# Side-chain swaps in a minibinder against a putative pre-16S rRNA nuclease

Target, a bacterial putative pre-16S rRNA nuclease: MRILGLDVGDKRIGIAISDPMGWTAQGIETLKRQSKEKDLARLVELIHTYEVDTIVCGLPRNMNGTYGPKAEETRRFGDKLQEHFQIPLIYWDERLTTVSAQKTLLQGDVSRAKRKEVVDKIAAVFILQNYLDARAKS

Starting binder, 85 residues: SREEEKLERVREVLREALGDPEIAEEAVEKFRITEREFGGLAESRLELLIGPYNYMRMVRMRIGVKLSDEEVRRIAEAIVERALQ

The two are predicted to dock like this:
Amino acid sequence: MRILGLDVGDKRIGIAISDPMGWTAQGIETLKRQSKEKDLARLVELIHTYEVDTIVCGLPRNMNGTYGPKAEETRRFGDKLQEHFQIPLIYWDERLTTVSAQKTLLQGDVSRAKRKEVVDKIAAVFILQNYLDARAKS
Amino acid sequence: SREEEKLERVREVLREALGDPEIAEEAVEKFRITEREFGGLAESRLELLIGPYNYMRMVRMRIGVKLSDEEVRRIAEAIVERALQ
């Protein structure tokens, strides 16, 4: 009865999970991509372990705010994943509700190297948290 | 127990920060529920902060406490420093 958040990148997939009440998101893993089969197998394990009933998948934008090849790749991956699990998958625009919260958290005294590492690890957390916050308001 | 000591330290931070004992107690109960489900897997201070930060944003939204984003961050930092170490 949890919601899984995904940030699908070229080299890594960021993975976050909600608490059972759907209040907060927390990161559980950054998966280093190897092959479609291996990536999918790991997600199957996580979906089963956490009894996930919904997937929220971030949909990336180009620097100019448009959807491009990265978004198309993400949709292909999400569609394949949804074919496997028969659970709802929601594509979520990662810029909709929490840009200011990310900026506030990252404005702290964090080195450039740590900031990049943190952003890579927490992108899925913010995607899922943005979804949870938006759902709570509706 | 160690869990009860952590919750008591969180309660102290929240009472000081939120000012209303009833609001603070409601926030503590929500902390207990979310903390039990996540576990602490942070490898850096900023990673350790993300949980309490999102928790405080949730408190602001669901309980209806008026807090700026900066105040949310400061309270989250206090939780990390005083309750989670």

The binder's helix 2 lay against the target's D19–W23 loop and neighbouring strands. Helix 3 reached from that loop across the target helices bearing L105, I122 and D133, and helix 4 touched target T104. Every structure and binding outcome described here was computed, and none was measured. Each trial made one swap in the running best, initially the starting binder.

## Trial 1: Y53M

Binder Y53, in helix 3, rested against target A101 and L105 and hydrogen-bonded to the A101 backbone. Methionine was predicted to diminish binding greatly and was dropped. The variant could not be placed reliably on the target, so the ring or its hydroxyl may have helped seat this version of the binder.

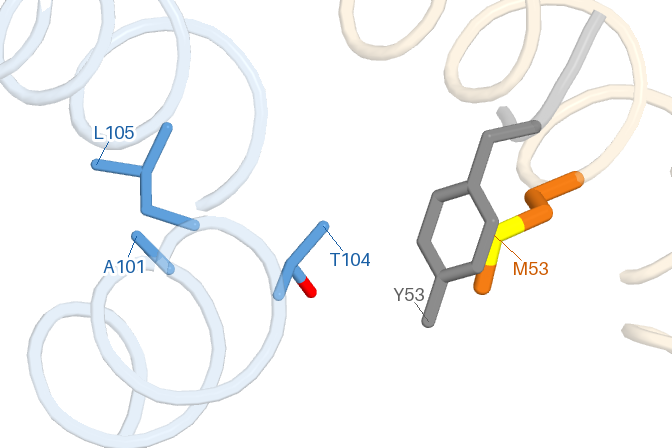
Y53M beside target A101, T104 and L105, with the old side chain gray, the new one orange and target residues blue. Throughout, dashed lines are the polar contacts of just the one model drawn; a bond that most other predictions lack is treated as absent in the text.

## Trial 2: N54L

The next binder residue, N54, touched target Q129. With leucine, predicted affinity was lower, and asparagine stayed. L54 additionally reached target V125 and F126, but binder Y53 lost its hydrogen bond and its contact with target L105. The extra nonpolar packing may have come at its neighbour's expense.

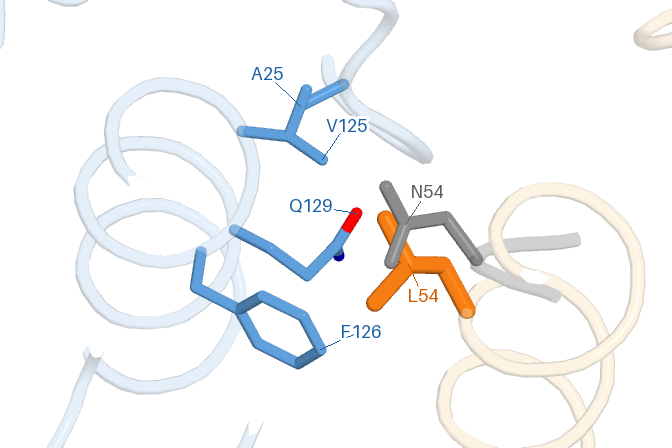
N54L with target A25, V125, F126 and Q129.

## Trial 3: M58W

Binder M58, further along helix 3, lay against target W23 and T24. The tryptophan variant was a poorer predicted binder and was set aside. W58 kept only W23, and binder L46 lost target L105 and V118, suggesting that the bulky ring shifted the helix.

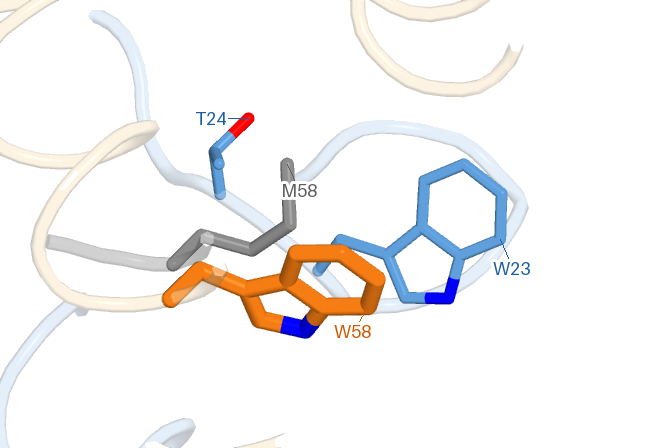
M58W with target W23 and T24.

## Trial 4: R73S

In helix 4, binder R73 touched target T104 and hydrogen-bonded to its backbone. Serine was predicted to be neutral, leaving the running best unchanged. The short S73 only grazed T104, so that hydrogen bond probably contributed little.

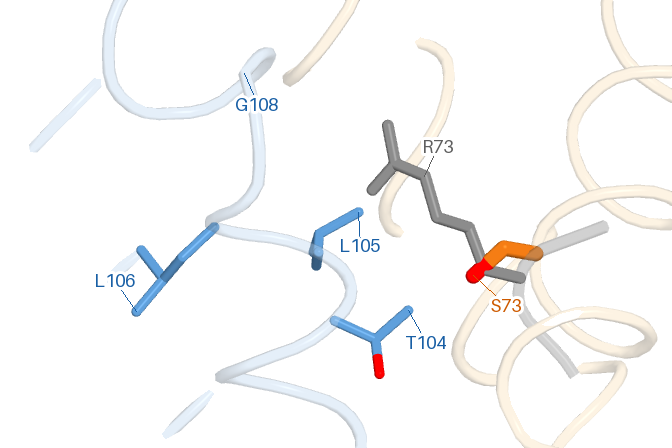
R73S with target T104, L105, L106 and G108.

## Trial 5: E43F

The binder's loop residue E43 formed a salt bridge with target K121 while sitting near the like-charged target E117. By the model, the phenylalanine variant was less likely to bind, and E43 remained. F43 met target Q26 instead, and binder T34, L49 and Y53 each lost an interaction. These losses, with that of the salt bridge, apparently outweighed any relief from repulsion.

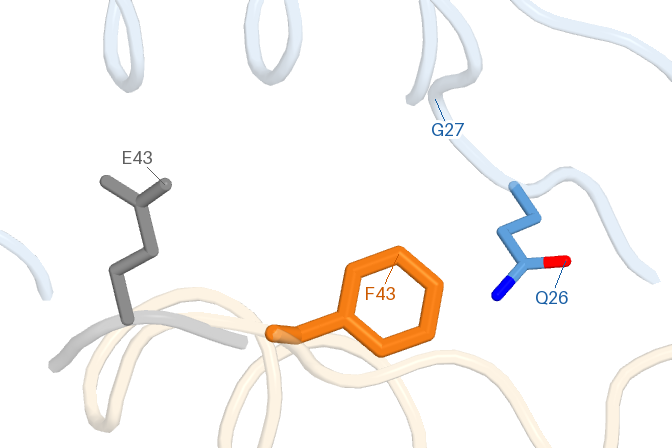
E43F with target Q26 and G27, the old binder laid onto the new pose.

## Trial 6: M58D

Aspartate replaced binder M58, the methionine against target W23 and T24. This swap was predicted to be strongly deleterious and was discarded. No dependable arrangement of the complex emerged. A short carboxylate would probably cover W23 poorly and could be repelled by target D133.

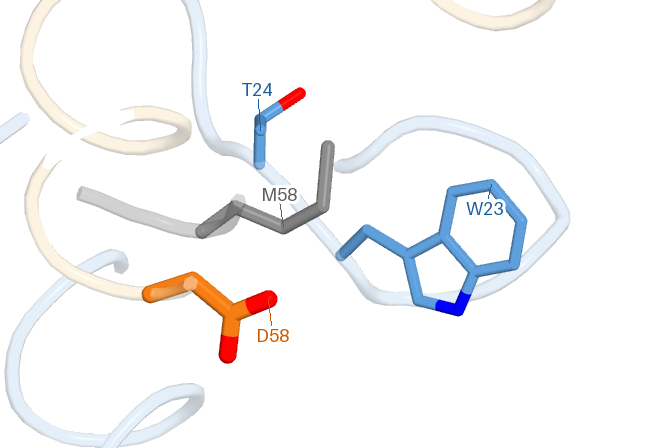
M58D with target W23 and T24, the variant laid onto the earlier design's pose.

## Trial 7: I63Y

Binder I63, in helix 3, had no consistent contact with the target. Tyrosine was predicted to boost binding, and I63Y became the running best. Y63 made no lasting contact either. Elsewhere, binder R57 gained a hydrogen bond to target N130 and binder E43 moved clear of target E117, while binder T34 lost target W23 and binder Y53 lost its hydrogen bond. The effect may have been indirect, and the contacts did not settle its cause.

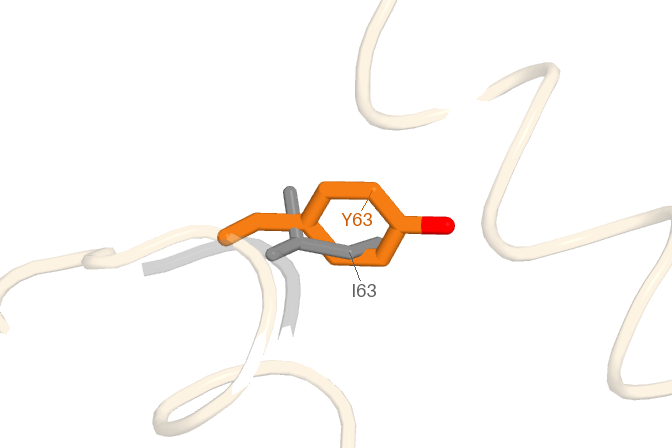
I63Y, the old binder laid onto the new pose, with no target residue close enough to draw.

## Trial 8: N54L on I63Y

In the new running best, binder N54 touched target F126 as well as Q129. Leucine again lowered predicted affinity and was not kept. L54 added target V125, while binder M58 lost target T24. In both backgrounds, leucine gained packing as another helix 3 residue lost some, which hinted that asparagine fitted better beside the polar Q129.

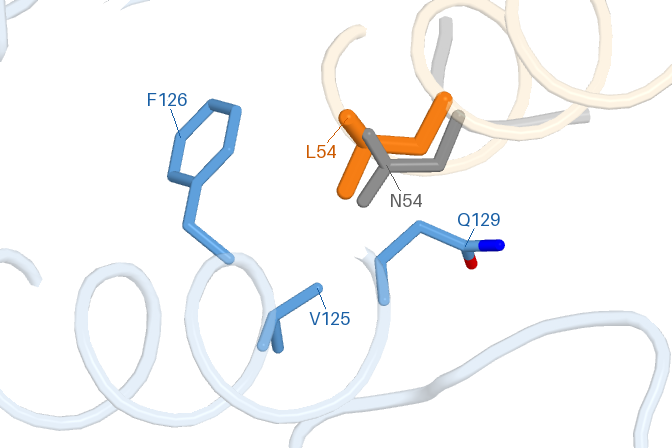
N54L with target V125, F126 and Q129.

## Trial 9: T34I

Binder T34, in helix 2, sat against target D19 and T24. Isoleucine gave a far better predicted binder, making I63Y+T34I the running best. I34 lay against target W23 and T24, and binder R62 and R73 gained contacts with target W23 and L105, respectively. Isoleucine retained threonine's branched shape but replaced the hydroxyl with hydrocarbon, which probably suited the nonpolar parts of this loop.

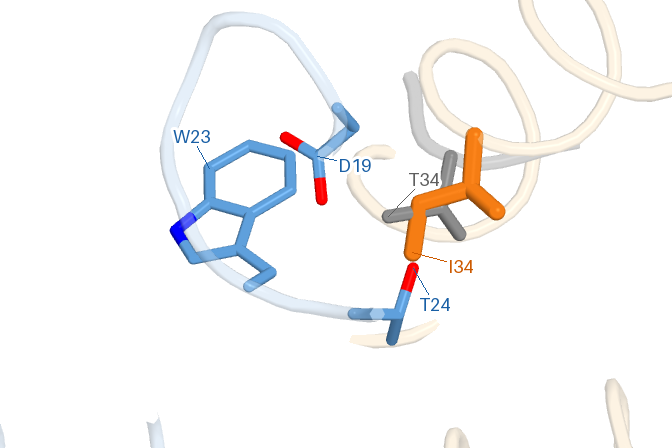
T34I with target D19, W23 and T24.

## Trial 10: M58R

Binder M58 still contacted target W23 and T24 when it was swapped for arginine. Predicted affinity was higher, and the running best became I63Y+T34I+M58R. R58 stayed against W23, formed a salt bridge with target D133 and hydrogen-bonded to the backbones of target G22, W23 and L132. Helix 2 contacts also shifted: binder I33 and I34 left W23, and I33 met target P20 and M21. Arginine's long stem likely stood in for methionine while its charged tip added polar partners.

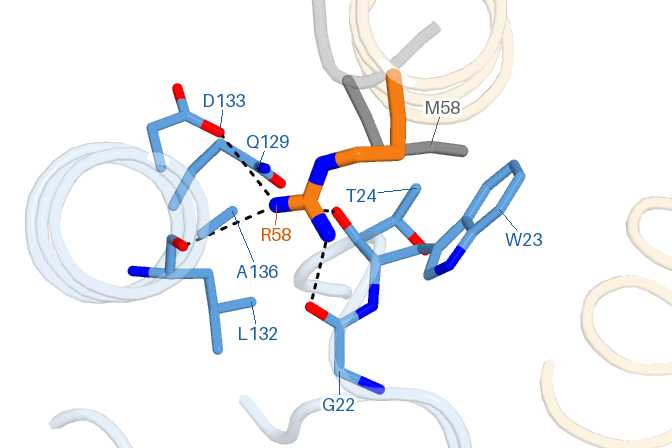
M58R with target G22, W23, T24, L132 and D133.

## Trial 11: E47L

Binder E47, early in helix 3, formed a salt bridge with target K121. Leucine left predicted affinity about the same and was not carried forward. L47 nestled against target K121 and I122, and its backbone hydrogen-bonded to target Q26. The new contacts may have roughly repaid the lost charge pair.

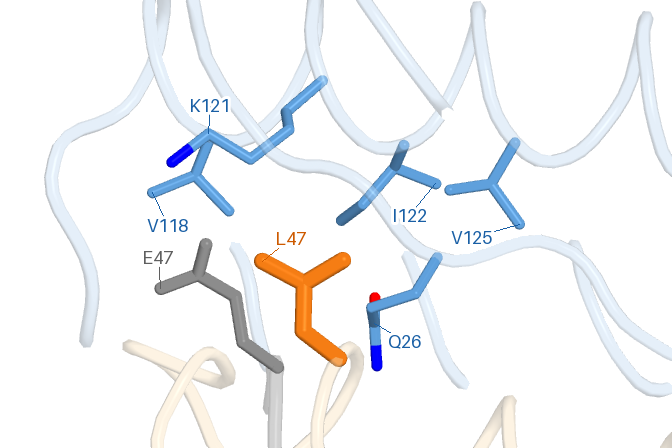
E47L with target Q26, V118, K121, I122 and V125.

## Trial 12: R73L

By now binder R73 touched target L105, hydrogen-bonded to its backbone and paired with target D109. The leucine variant was about as likely to bind, by the model, so R73 stayed. L73 merely brushed target L105 and L106. As with serine, arginine's polar contacts seemed dispensable, perhaps because water competed for them.

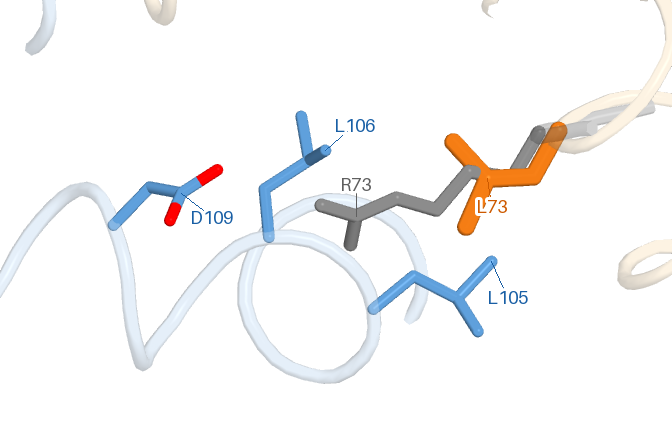
R73L with target L105, L106 and D109.

## Trial 13: R58K

Binder R58 lay on target W23, paired with target D133 and hydrogen-bonded to the target backbone. Lysine was predicted to be neutral, and the running best kept arginine. K58 preserved the W23 contact and the salt bridge without the backbone bonds, implying that a long, positive side chain mattered more than those bonds did.

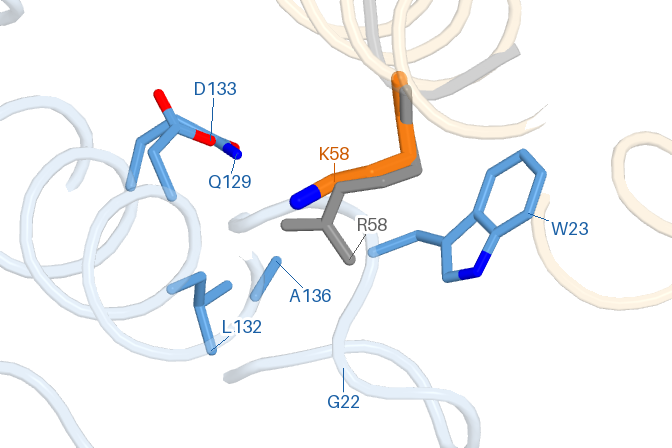
R58K with target G22, W23, L132 and D133.

## Trial 14: R58L

Leucine next replaced binder R58 between target W23 and D133. Predicted affinity was much lower, and the swap was dropped. L58 touched only W23, while binder I33 and I34 returned to that ring and binder K30 and I33 lost target M21. Given the lysine result, the missing positive charge was a likely cause, possibly compounded by leucine's shorter, branched shape.

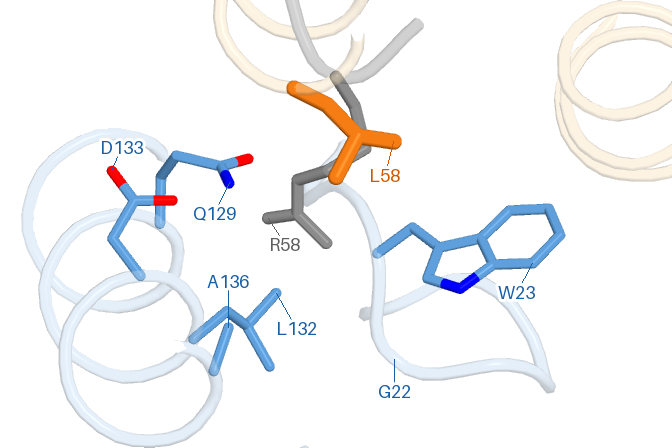
R58L with target G22, W23, L132 and D133.

## Trial 15: E70A

Binder E70, in helix 4, made only glancing contact with target L105. Alanine gave an essentially equivalent predicted binder and was not adopted. A70 had no persistent target contact, consistent with a peripheral position that had little to lose.

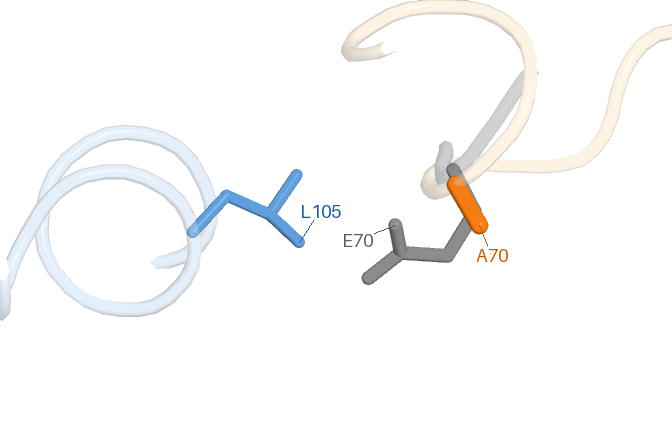
E70A with target L105.

## Trial 16: Y53E

Binder Y53 now rested on target Q102 and L105, without its original hydrogen bond. Glutamate was predicted to be neutral, and tyrosine stayed. E53 made no stable target contact, and binder L46 traded target D109, V110 and I122 for T104. The contrast with Y53M might mean that stronger anchoring elsewhere had made the ring dispensable, although both the replacement and the background differed.

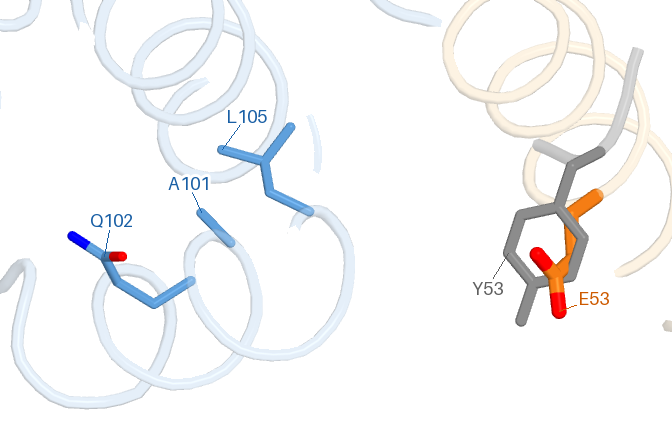
Y53E with target A101, Q102 and L105.

## The overall best: T34I+M58R+I63Y

The design from trial 10 finished best and was a far better predicted binder than the start, with a confidently modelled interface.

Final sequence: SREEEKLERVREVLREALGDPEIAEEAVEKFRIIEREFGGLAESRLELLIGPYNYMRRVRMRYGVKLSDEEVRRIAEAIVERALQ

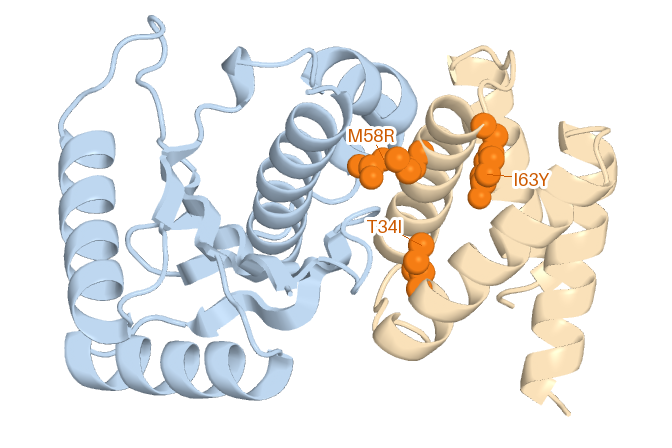
The whole final complex, target pale blue and binder pale orange, with the T34I+M58R+I63Y side chains as orange spheres.

## What the predictions favored

The clearest preferences lay around the target's D19–T24 loop and nearby D133. At binder position 34, the predictions favored nonpolar isoleucine over threonine. At 58, they favored arginine or lysine, long enough to lie on target W23 and pair with D133. Tyrosine was preferred to isoleucine at 63, without a direct contact to explain it. Binder E37, F38, L46, I50 and R57 also lined the interface but were never varied.

The swaps to avoid were aspartate, leucine or tryptophan at 58, leucine in place of N54, and phenylalanine in place of E43, which paired with target K121. Binder positions 47, 70 and 73 tolerated the replacements tried. Position 53 called for caution: methionine was predicted to be very costly in the starting binder, whereas glutamate was tolerated once T34I+M58R+I63Y was in place.